Changes to a minibinder against OHCU decarboxylase

The target is OHCU decarboxylase from Rhodobacterales.

Target sequence: MNLTCQTRDLLALRALTLECAKEAVAWGWALIDAEHYPDGAFALTALSAPYHWSEINALVDQTTRELGLLTPADQAEATRWLAHGHLSDIVASGGEDFASLKLVSRLWFDHETPDLHIFYQLKHAIREVEAAGEQAHVAGLTRANRREMLVAEAERWLAAHPVPDPFSGAAG

Starting binder sequence: SRRLERRIAEVEQRIEKLFAQLANTPRGDRARRLQLRIQLDDAYNVHLSLLAERVARAAAGDDSDDDD

Backbone model:
Amino acid sequence: MNLTCQTRDLLALRALTLECAKEAVAWGWALIDAEHYPDGAFALTALSAPYHWSEINALVDQTTRELGLLTPADQAEATRWLAHGHLSDIVASGGEDFASLKLVSRLWFDHETPDLHIFYQLKHAIREVEAAGEQAHVAGLTRANRREMLVAEAERWLAAHPVPDPFSGAAG
Amino acid sequence: SRRLERRIAEVEQRIEKLFAQLANTPRGDRARRLQLRIQLDDAYNVHLSLLAERVARAAAGDDSDDDD
């Protein structure tokens, strides 16, 4: 996972107030490895389990400010930042990455982002065609075309919801 | 079997009803919407289990009809 994607995922987890301690520590190391040296990155790498949410959150916020990173404007945008990574993985796998589909489906379940509802339906439809050869939830989906249809929907979604590079704010 | 097919049809109707109820529940009623989504997940899991049962019966050659 490249630094831009890792940073987008971490900042989205933070914006959704989700547990992110391991991701934040890994992010601190990734920042240093990429020759970013904010004080917050060094502090993150110095942490060890057990992690405390308030300390992790404060250091992520500090590092974000030090680097001038763009952050999600609201919960819907944060959800889309996470979905973008999972849907990109689905496309790259040719529709074989069912674990990423489950994660996107969970994002709809947790946050009800309307444009993600189709992936909840696809998760269940694909489970059913694999188990039983038929399903009644997504028009036209069959065992033979399930991966192609999943990729097509993921590609449509990605084209409709471009995501920024968080580092684009730092230069400017 | 006829009993199994009826159970499958009933669960499919329940899923459609749950989606309709969700569509008709105001977005601000977060507790009700969450309860509907939990029921929806449960209904999908039951549906998958019944479909798997149907496949298993077909593979075993089980052709008994049940009356309700």
């Amino acid at each position: 996972m490249n630094l831009t994607c890792q940073t987008r995922d971490l900042l989205a987890l933070r914006a959704l107030t989700l547990e992110c301690a391991k991701e934040a520590v890994a992010w601190g190391w990734a920042l240093i490895d990429a020759e970013h040296y904010p004080d917050g990155a060094f502090a993150l790498t110095a942490l060890s389990a057990p992690y405390h949410w308030s300390e992790i959150n404060a250091l992520v916020d500090q590092t974000t400010r030090e680097l001038g990173l763009l952050t999600p404007a609201d919960q819907a945008e944060a959800t889309r930042w996470l979905a973008h990574g999972h849907l990109s993985d689905i496309v790259a796998s040719g529709g074989e990455d069912f674990a990423s589909l489950k994660l996107v489906s969970r994002l709809w379940f947790d946050h009800e982002t309307p444009d993600l509802h189709i992936f909840y339906q696809l998760k269940h439809a694909i489970r059913e065609v694999e188990a039983a050869g038929e399903q009644a939830h997504v028009a036209g989906l069959t065992r033979a075309n399930r991966r192609e249809m999943l990729v097509a929907e993921a590609e449509r979604w990605l084209a409709a919801h471009p995501v920024p590079d968080p580092f684009s704010g730092a230069a400017g | 079997s006829r009993r199994l097919e009826r159970r499958i049809a009933e669960v499919e109707q329940r899923i459609e009803k749950l989606f309709a109820q969700l569509a008709n529940t105001p977005r601000g009623d977060r507790a009700r919407r969450l309860q509907l989504r939990i029921q929806l997940d449960d209904a999908y899991n039951v549906h998958l289990s019944l479909l798997a049962e149907r496949v298993a019966r077909a593979a075993a050659g089980d052709d008994s009809d049940d009356d309700d």

Every structure and outcome described here is a model's prediction, not a laboratory measurement.

1. In the starting design, Arg33 on the binder's second helix forms a salt bridge with target Glu112. What follows from changing Arg33 to Met? Prediction: The change is expected to hurt greatly, and the model no longer places the binder with confidence. Methionine is long but uncharged, so losing arginine's pairing with the glutamate is the likely cause.

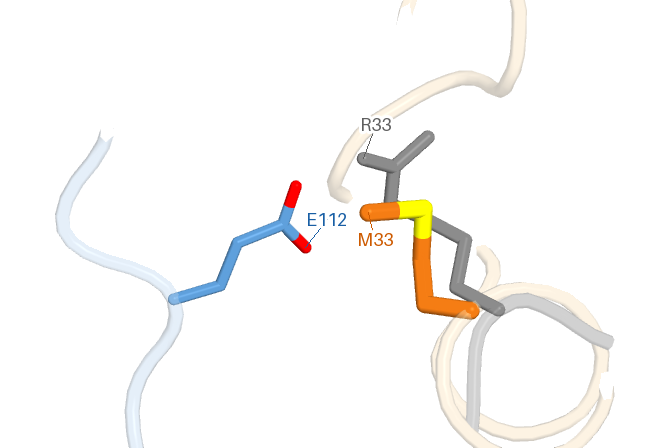
Arg33 to Met beside target Glu112, with the old side chain in gray, the new one in orange and the target in blue. In every panel, a dashed line is a polar contact in that particular model; the description keeps to bonds found in a majority of the models.

2. How does Arg33 to Lys fare, with a different positive group facing target Glu112? Prediction: This mutant is a far poorer predicted binder than the starting design. Its position on the target is uncertain. Charge alone appears insufficient, perhaps because arginine reaches farther and its guanidinium group can engage both oxygens of a carboxylate.

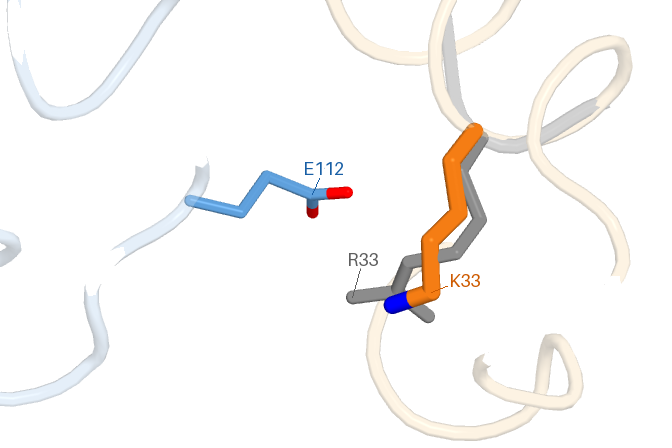
Arg33 to Lys, overlaid on the starting pose, beside target Euclid Glu112.

3. Suppose the same salt bridge to target Glu112 is traded for an aromatic ring, Arg33 to Tyr. What happens? Prediction: The change is predicted to weaken binding sharply, and no reliable complex emerges. Tyrosine can donate a hydrogen bond, but its rigid, neutral ring probably cannot reproduce arginine's charge and geometry.

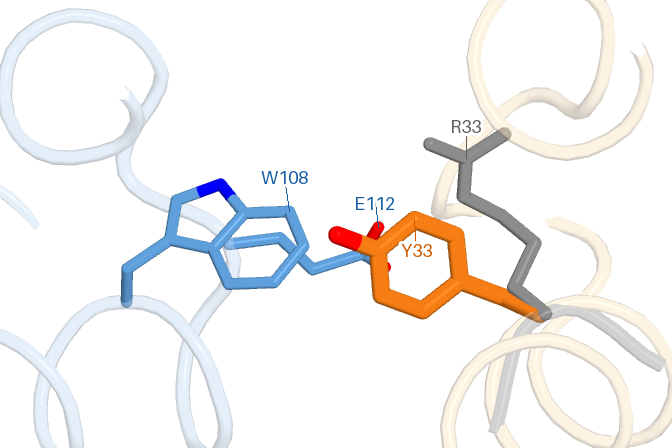
Arg33 to Tyr, overlaid on the starting pose, with target Trp108 and Glu112.

4. One turn along the helix, binder Arg37 lies against target Trp108, Phe109 and Glu112, hydrogen-bonds to the Phe109 backbone and forms a salt bridge with Glu112. What does Arg37 to His do? Prediction: It is predicted to impair binding severely. Histidine still touches all three residues and hydrogen-bonds to Glu112, but the salt bridge and backbone bond are gone, suggesting that those interactions matter beyond simple contact.

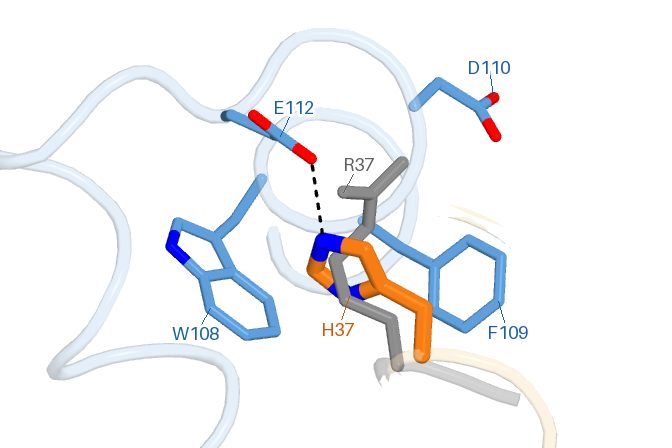
Arg37 to His with target Trp108, Phe109, Asp110 and Glu112.

5. Two of binder Arg37's partners, target Trp108 and Phe109, are aromatic. How does the hydrophobic change Arg37 to Val fare? Prediction: It is expected to hurt badly, so the starting design remains the current lead. The model finds no convincing placement. Valine is probably too short to cover the rings, and its side chain cannot make arginine's polar bonds.

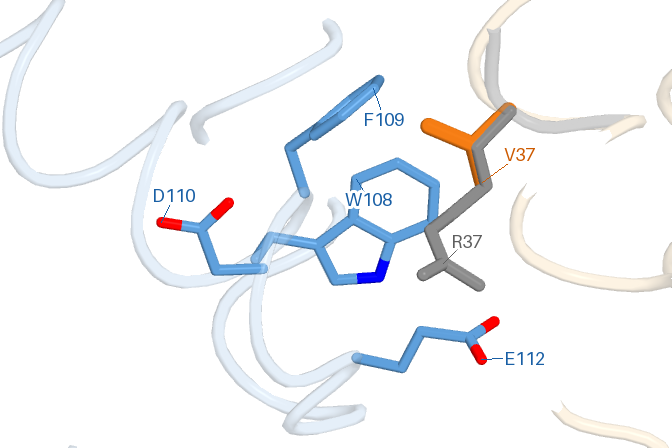
Arg37 to Val, overlaid on the starting pose, with target Trp108, Phe109, Asp110 and Glu112.

6. Val46, on the binder's second helix, has no consistent contact with the target. What is the effect of Val46 to Glu? Prediction: The change is predicted to strengthen binding, and this mutant becomes the current lead. Glu46 makes no lasting contact either, so the interface does not explain the gain.

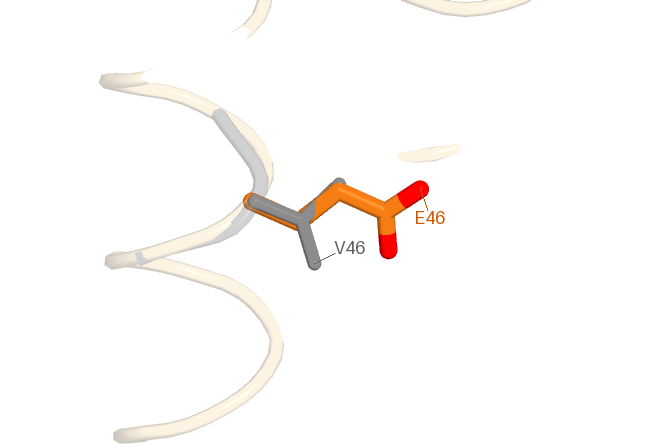
Val46 to Glu, with no target residue near enough to draw.

7. Arg14, on the binder's first helix, also lacks a regular partner on the target. What comes of reversing its charge, Arg14 to Glu? Prediction: The mutant is a better predicted binder and becomes the current lead, carrying both Glu14 and Glu46. Glu14 itself has no steady partner, but binder Glu12 now meets target Ala136, binder His47 meets target His137, and binder Leu51 meets target Glu134. The effect may be indirect, through a small shift in how the helices sit.

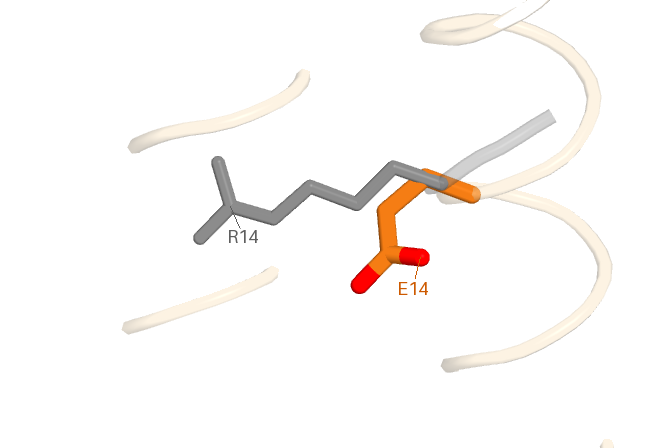
Arg14 to Glu, with no target residue close enough to show.

8. Midway along the second helix, binder Tyr44 rests against target Tyr120, His124 and His137. How does Tyr44 to Asn compare with the current lead? Prediction: It is predicted to weaken binding greatly. Asn44 hydrogen-bonds to Tyr120 and touches His124 but misses His137. Binder Arg33 and Leu40 gain packing with target Glu112 and Tyr120 respectively, while the recently gained contacts of binder His47 and Leu51 disappear. A small amide apparently cannot replace the ring's broad surface.

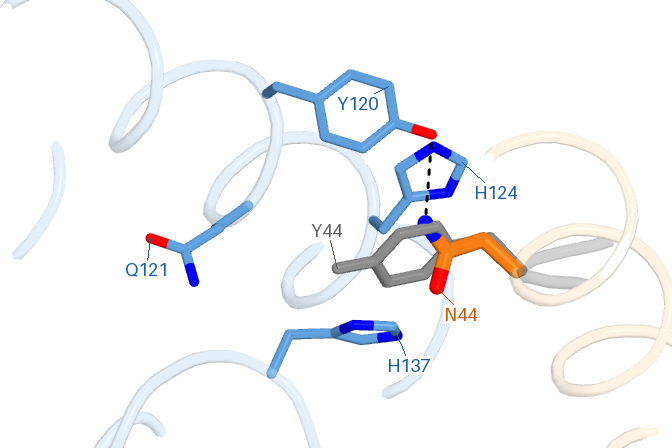
Tyr44 to Asn with target Tyr120, Gln121, His124 and His137.

9. Binder Glu12, on the first helix, touches Ala136 in a target loop. What happens with Glu12 to Asn? Prediction: The change is expected to hurt and is not kept. Asn12 only grazes target His137. Binder Leu40 gains contact with target Tyr120, but binder His47 and Leu51 lose target His137 and Glu134 respectively. The longer glutamate may help seat the binder against this loop.

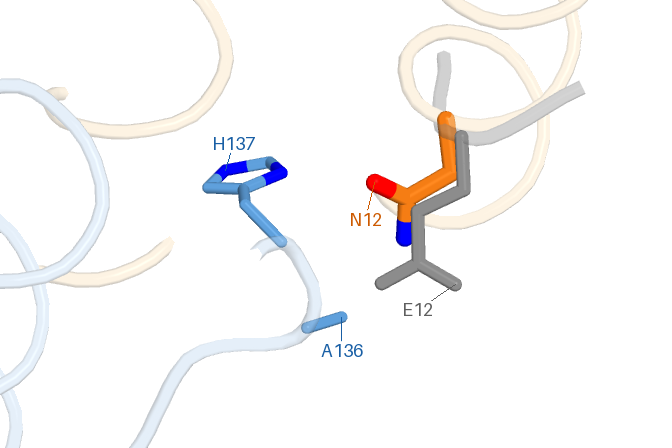
Glu12 to Asn with target Ala136 and His137.

10. Farther along the second helix, binder Leu51 lies against target Glu128, Ala132 and Glu134. What does Leu51 to Arg do near these two acids? Prediction: The result is a much poorer predicted binder, with no dependable placement on the target. Despite the nearby negative charges, the site probably suits a compact nonpolar group that fits against the alanine and the glutamates' carbon chains.

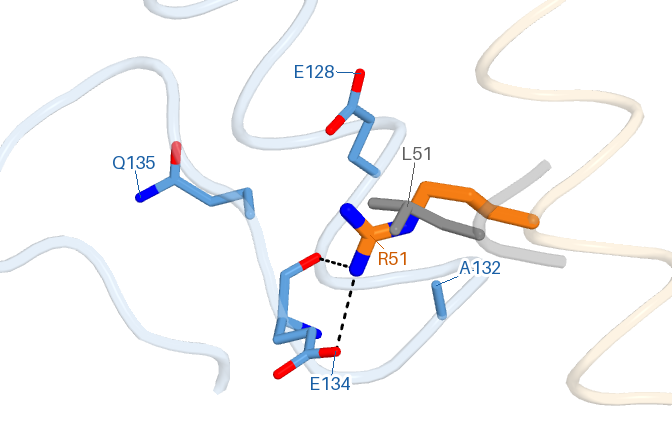
Leu51 to Arg with target Glu128, Ala132, Glu134 and Gln135.

11. Consider again the binder's ring amid target Tyr120, His124 and His137. What follows from Tyr44 to Asp? Prediction: The change is predicted to impair binding heavily, and the arrangement of the complex becomes uncertain. As with asparagine, lost packing surface is a likely cause, and partly burying a charge may add to the cost.

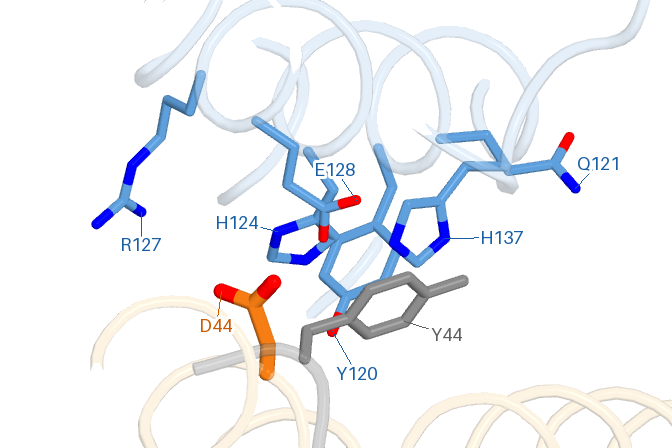
Tyr44 to Asp amid target residues including Tyr120, His124 and His137.

12. Binder Phe19, on the first helix, leans on target His117. How does Phe19 to Glu fare? Prediction: It is predicted to improve binding, and Glu19 joins Glu14 and Glu46 in the current lead. The glutamate hydrogen-bonds to His117, while binder Arg33 gains packing with target Glu112 and binder Leu40 with target Tyr120. This histidine may be better served by a hydrogen-bond acceptor than by a nonpolar ring.

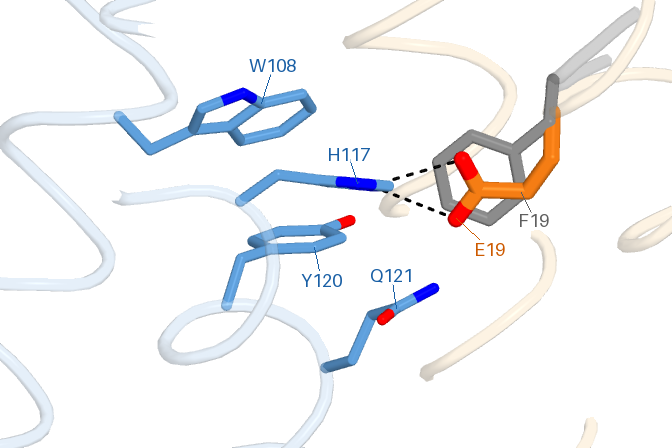
Phe19 to Glu with target Trp108, His117, Tyr120 and Gln121.

13. In the current lead, binder Leu51 contacts target Glu128 and Ala132. What is the effect of Leu51 to Glu? Prediction: It is expected to hurt greatly, leaving the model unsure where the binder sits. Repulsion from Glu128 could contribute, but since arginine also fares badly, loss of leucine's hydrophobic packing is the simpler inference.

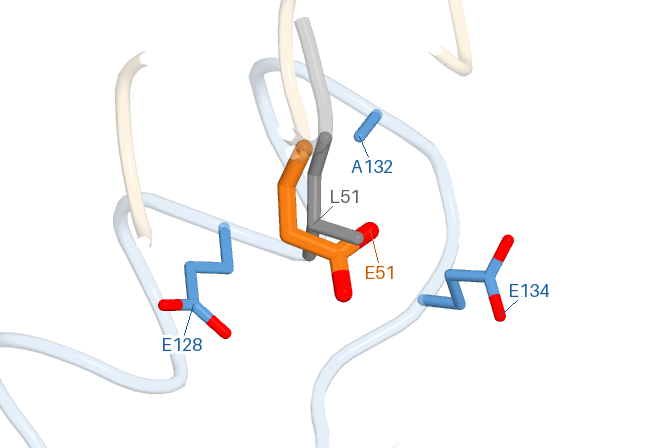
Leu51 to Glu, overlaid on the earlier pose, with target Glu128, Ala132 and Glu134.

14. Binder Leu40, on the second helix, sits against target Tyr120. What happens when its branch point moves, Leu40 to Ile? Prediction: Predicted binding is about the same, and the current lead keeps leucine. Ile40 still touches Tyr120, though a hydrogen bond from the backbone of binder Asp41 to that tyrosine is lost. Either isomer seems to supply enough nonpolar surface.

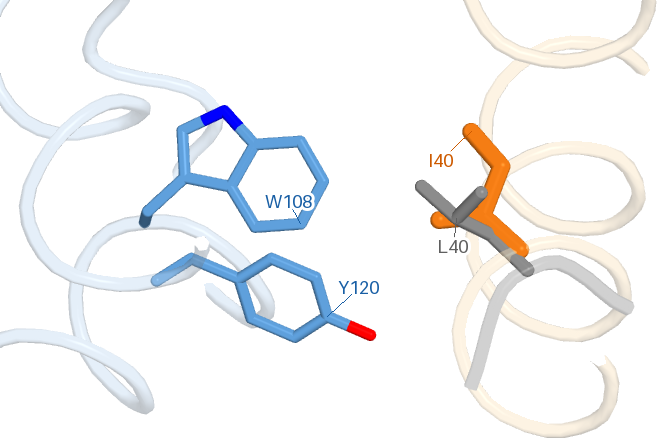
Leu40 to Ile with target Trp108 and Tyr120.

15. What if an aliphatic group replaces the binder's ring against target Tyr120, His124 and His137, as in Tyr44 to Leu? Prediction: This mutant is a poorer predicted binder than the current lead. Leu44 retains Tyr120 and His124 but not His137, and binder Glu12, Glu19 and Leu40 lose their respective interactions with target Ala136, His117 and Tyr120. Hydrophobic bulk seems to do part of tyrosine's job while lacking its reach.

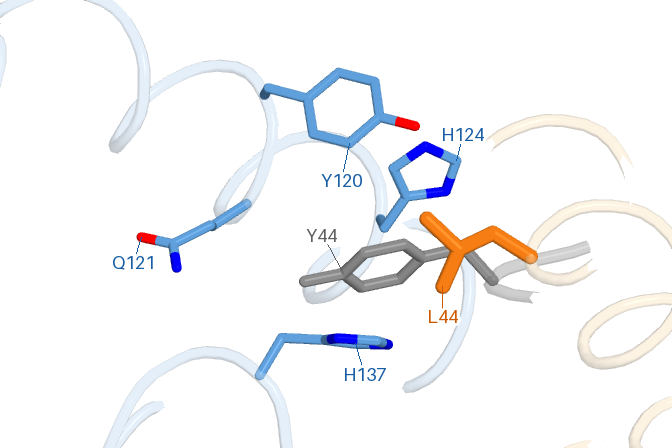
Tyr44 to Leu with target Tyr120, Gln121, His124 and His137.

16. Binder Leu40 presents a nonpolar surface to target Tyr120. How does Leu40 to Lys fare? Prediction: The change is predicted to weaken binding drastically, and no trustworthy bound arrangement results. Given that isoleucine is tolerated, this spot probably needs a branched hydrophobic side chain and accommodates a flexible, charged one poorly.

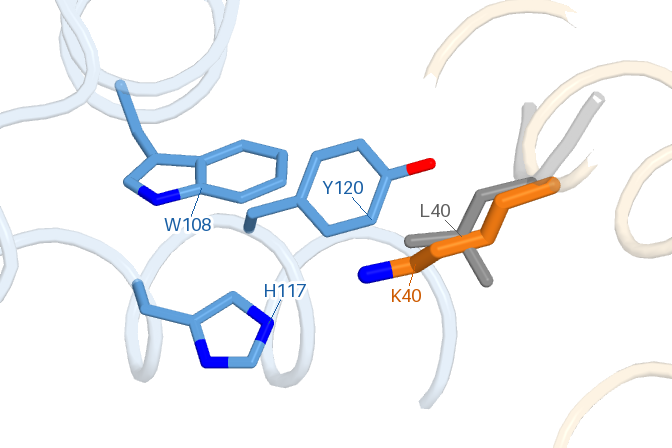
Leu40 to Lys, overlaid on the earlier pose, with target Trp108, His117 and Tyr120.

17. Binder Arg37 still spans target Trp108, Phe109 and Glu112. What comes of the charge reversal Arg37 to Glu? Prediction: The mutant is a far poorer predicted binder and cannot be placed reliably. Glutamate cannot donate the hydrogen bond to the Phe109 backbone and probably repels Glu112. As with histidine and valine, arginine's combination of reach and polar bonding appears to be missed.

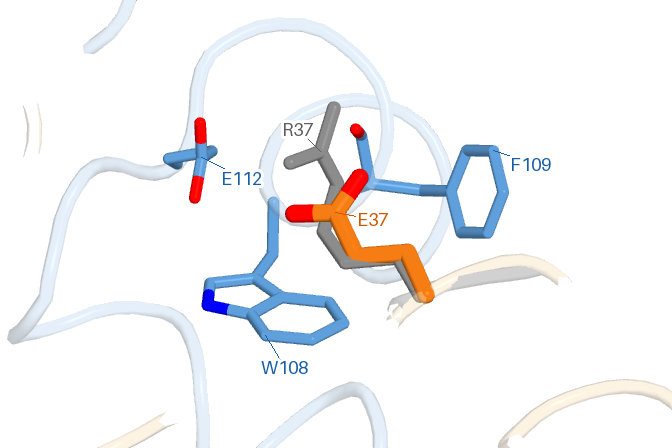
Arg37 to Glu, overlaid on the earlier pose, with target Trp108, Phe109 and Glu112.

18. On the second helix, binder Asp41 touches target Phe109 and hydrogen-bonds to target Tyr120 through both side chain and backbone. What does Asp41 to Tyr do between these rings? Prediction: It is predicted to impair binding severely, with no well-defined complex. The bulky ring may crowd a tight site while removing the carboxylate that accepts a bond from Tyr120.

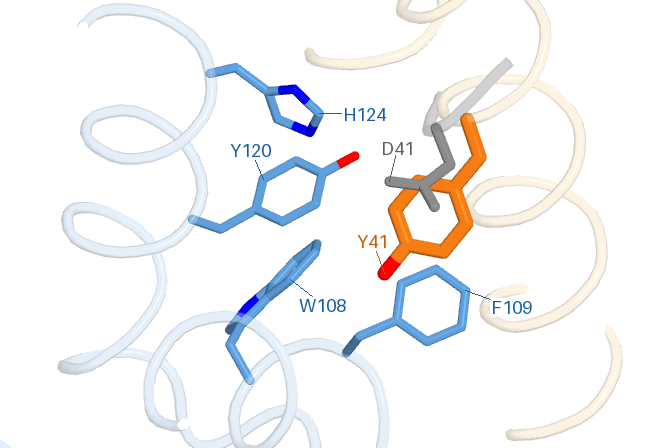
Asp41 to Tyr, overlaid on the earlier pose, with target Trp108, Phe109, Tyr120 and His124.

19. Toward the end of the second helix, binder Val55 meets target Ala132. What is the effect of one extra carbon, Val55 to Ile? Prediction: The change is expected to hurt greatly and is not kept. Ile55 still touches Ala132, so the contacts do not account for so large a loss.

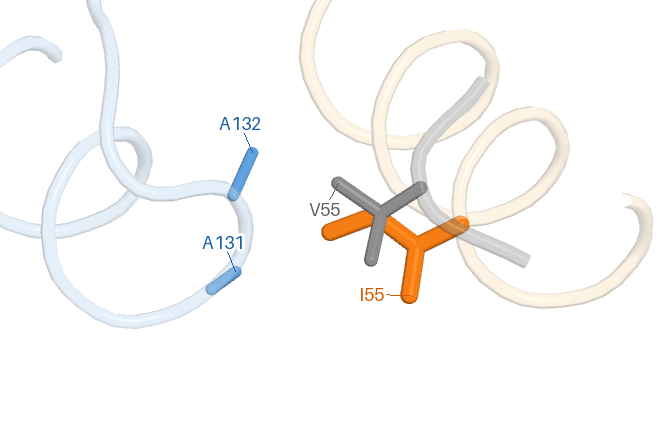
Val55 to Ile with target Ala131 and Ala132.

The best design overall is mutant 12, which combines Val46 to Glu, Arg14 to Glu and Phe19 to Glu. It is a far better predicted binder than the starting design, and its interface is modelled with confidence.

Final binder sequence: SRRLERRIAEVEQEIEKLEAQLANTPRGDRARRLQLRIQLDDAYNEHLSLLAERVARAAAGDDSDDDD

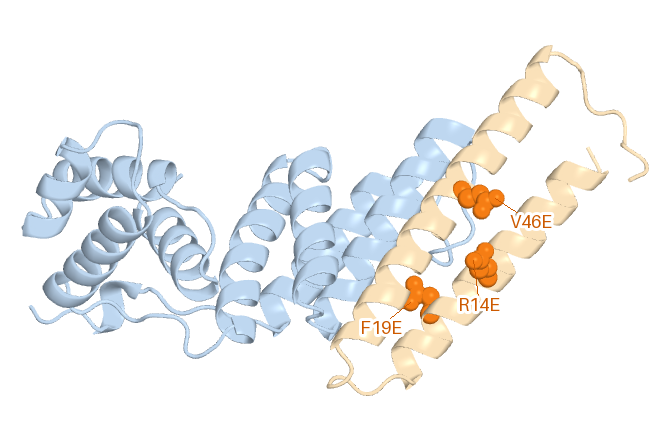
The whole final complex, with the target in pale blue, the binder in pale orange and side chains that differ from the start as orange spheres.

Against this target, the predictions favor an interface carried by the binder's second helix. At one end, they favor arginine at positions 33 and 37, both paired with target Glu112 and the latter also reaching target Trp108 and Phe109. Around target Tyr120, they favor leucine or isoleucine at binder position 40, a small hydrogen-bonding aspartate at 41, and tyrosine at 44, whose ring extends to target His124 and His137. At the other end, binder Leu51 and Val55 supply compact nonpolar surfaces for target Ala132.

Around that core, the predictions favor glutamate at binder position 19, as a partner for target His117, and at 14 and 46, where it has no steady contact with the target. The changes to avoid are replacing Arg33 or Arg37 (even with lysine at 33), putting lysine at 40 or either charge at 51, shrinking Tyr44 or Glu12, and enlarging Asp41 or Val55.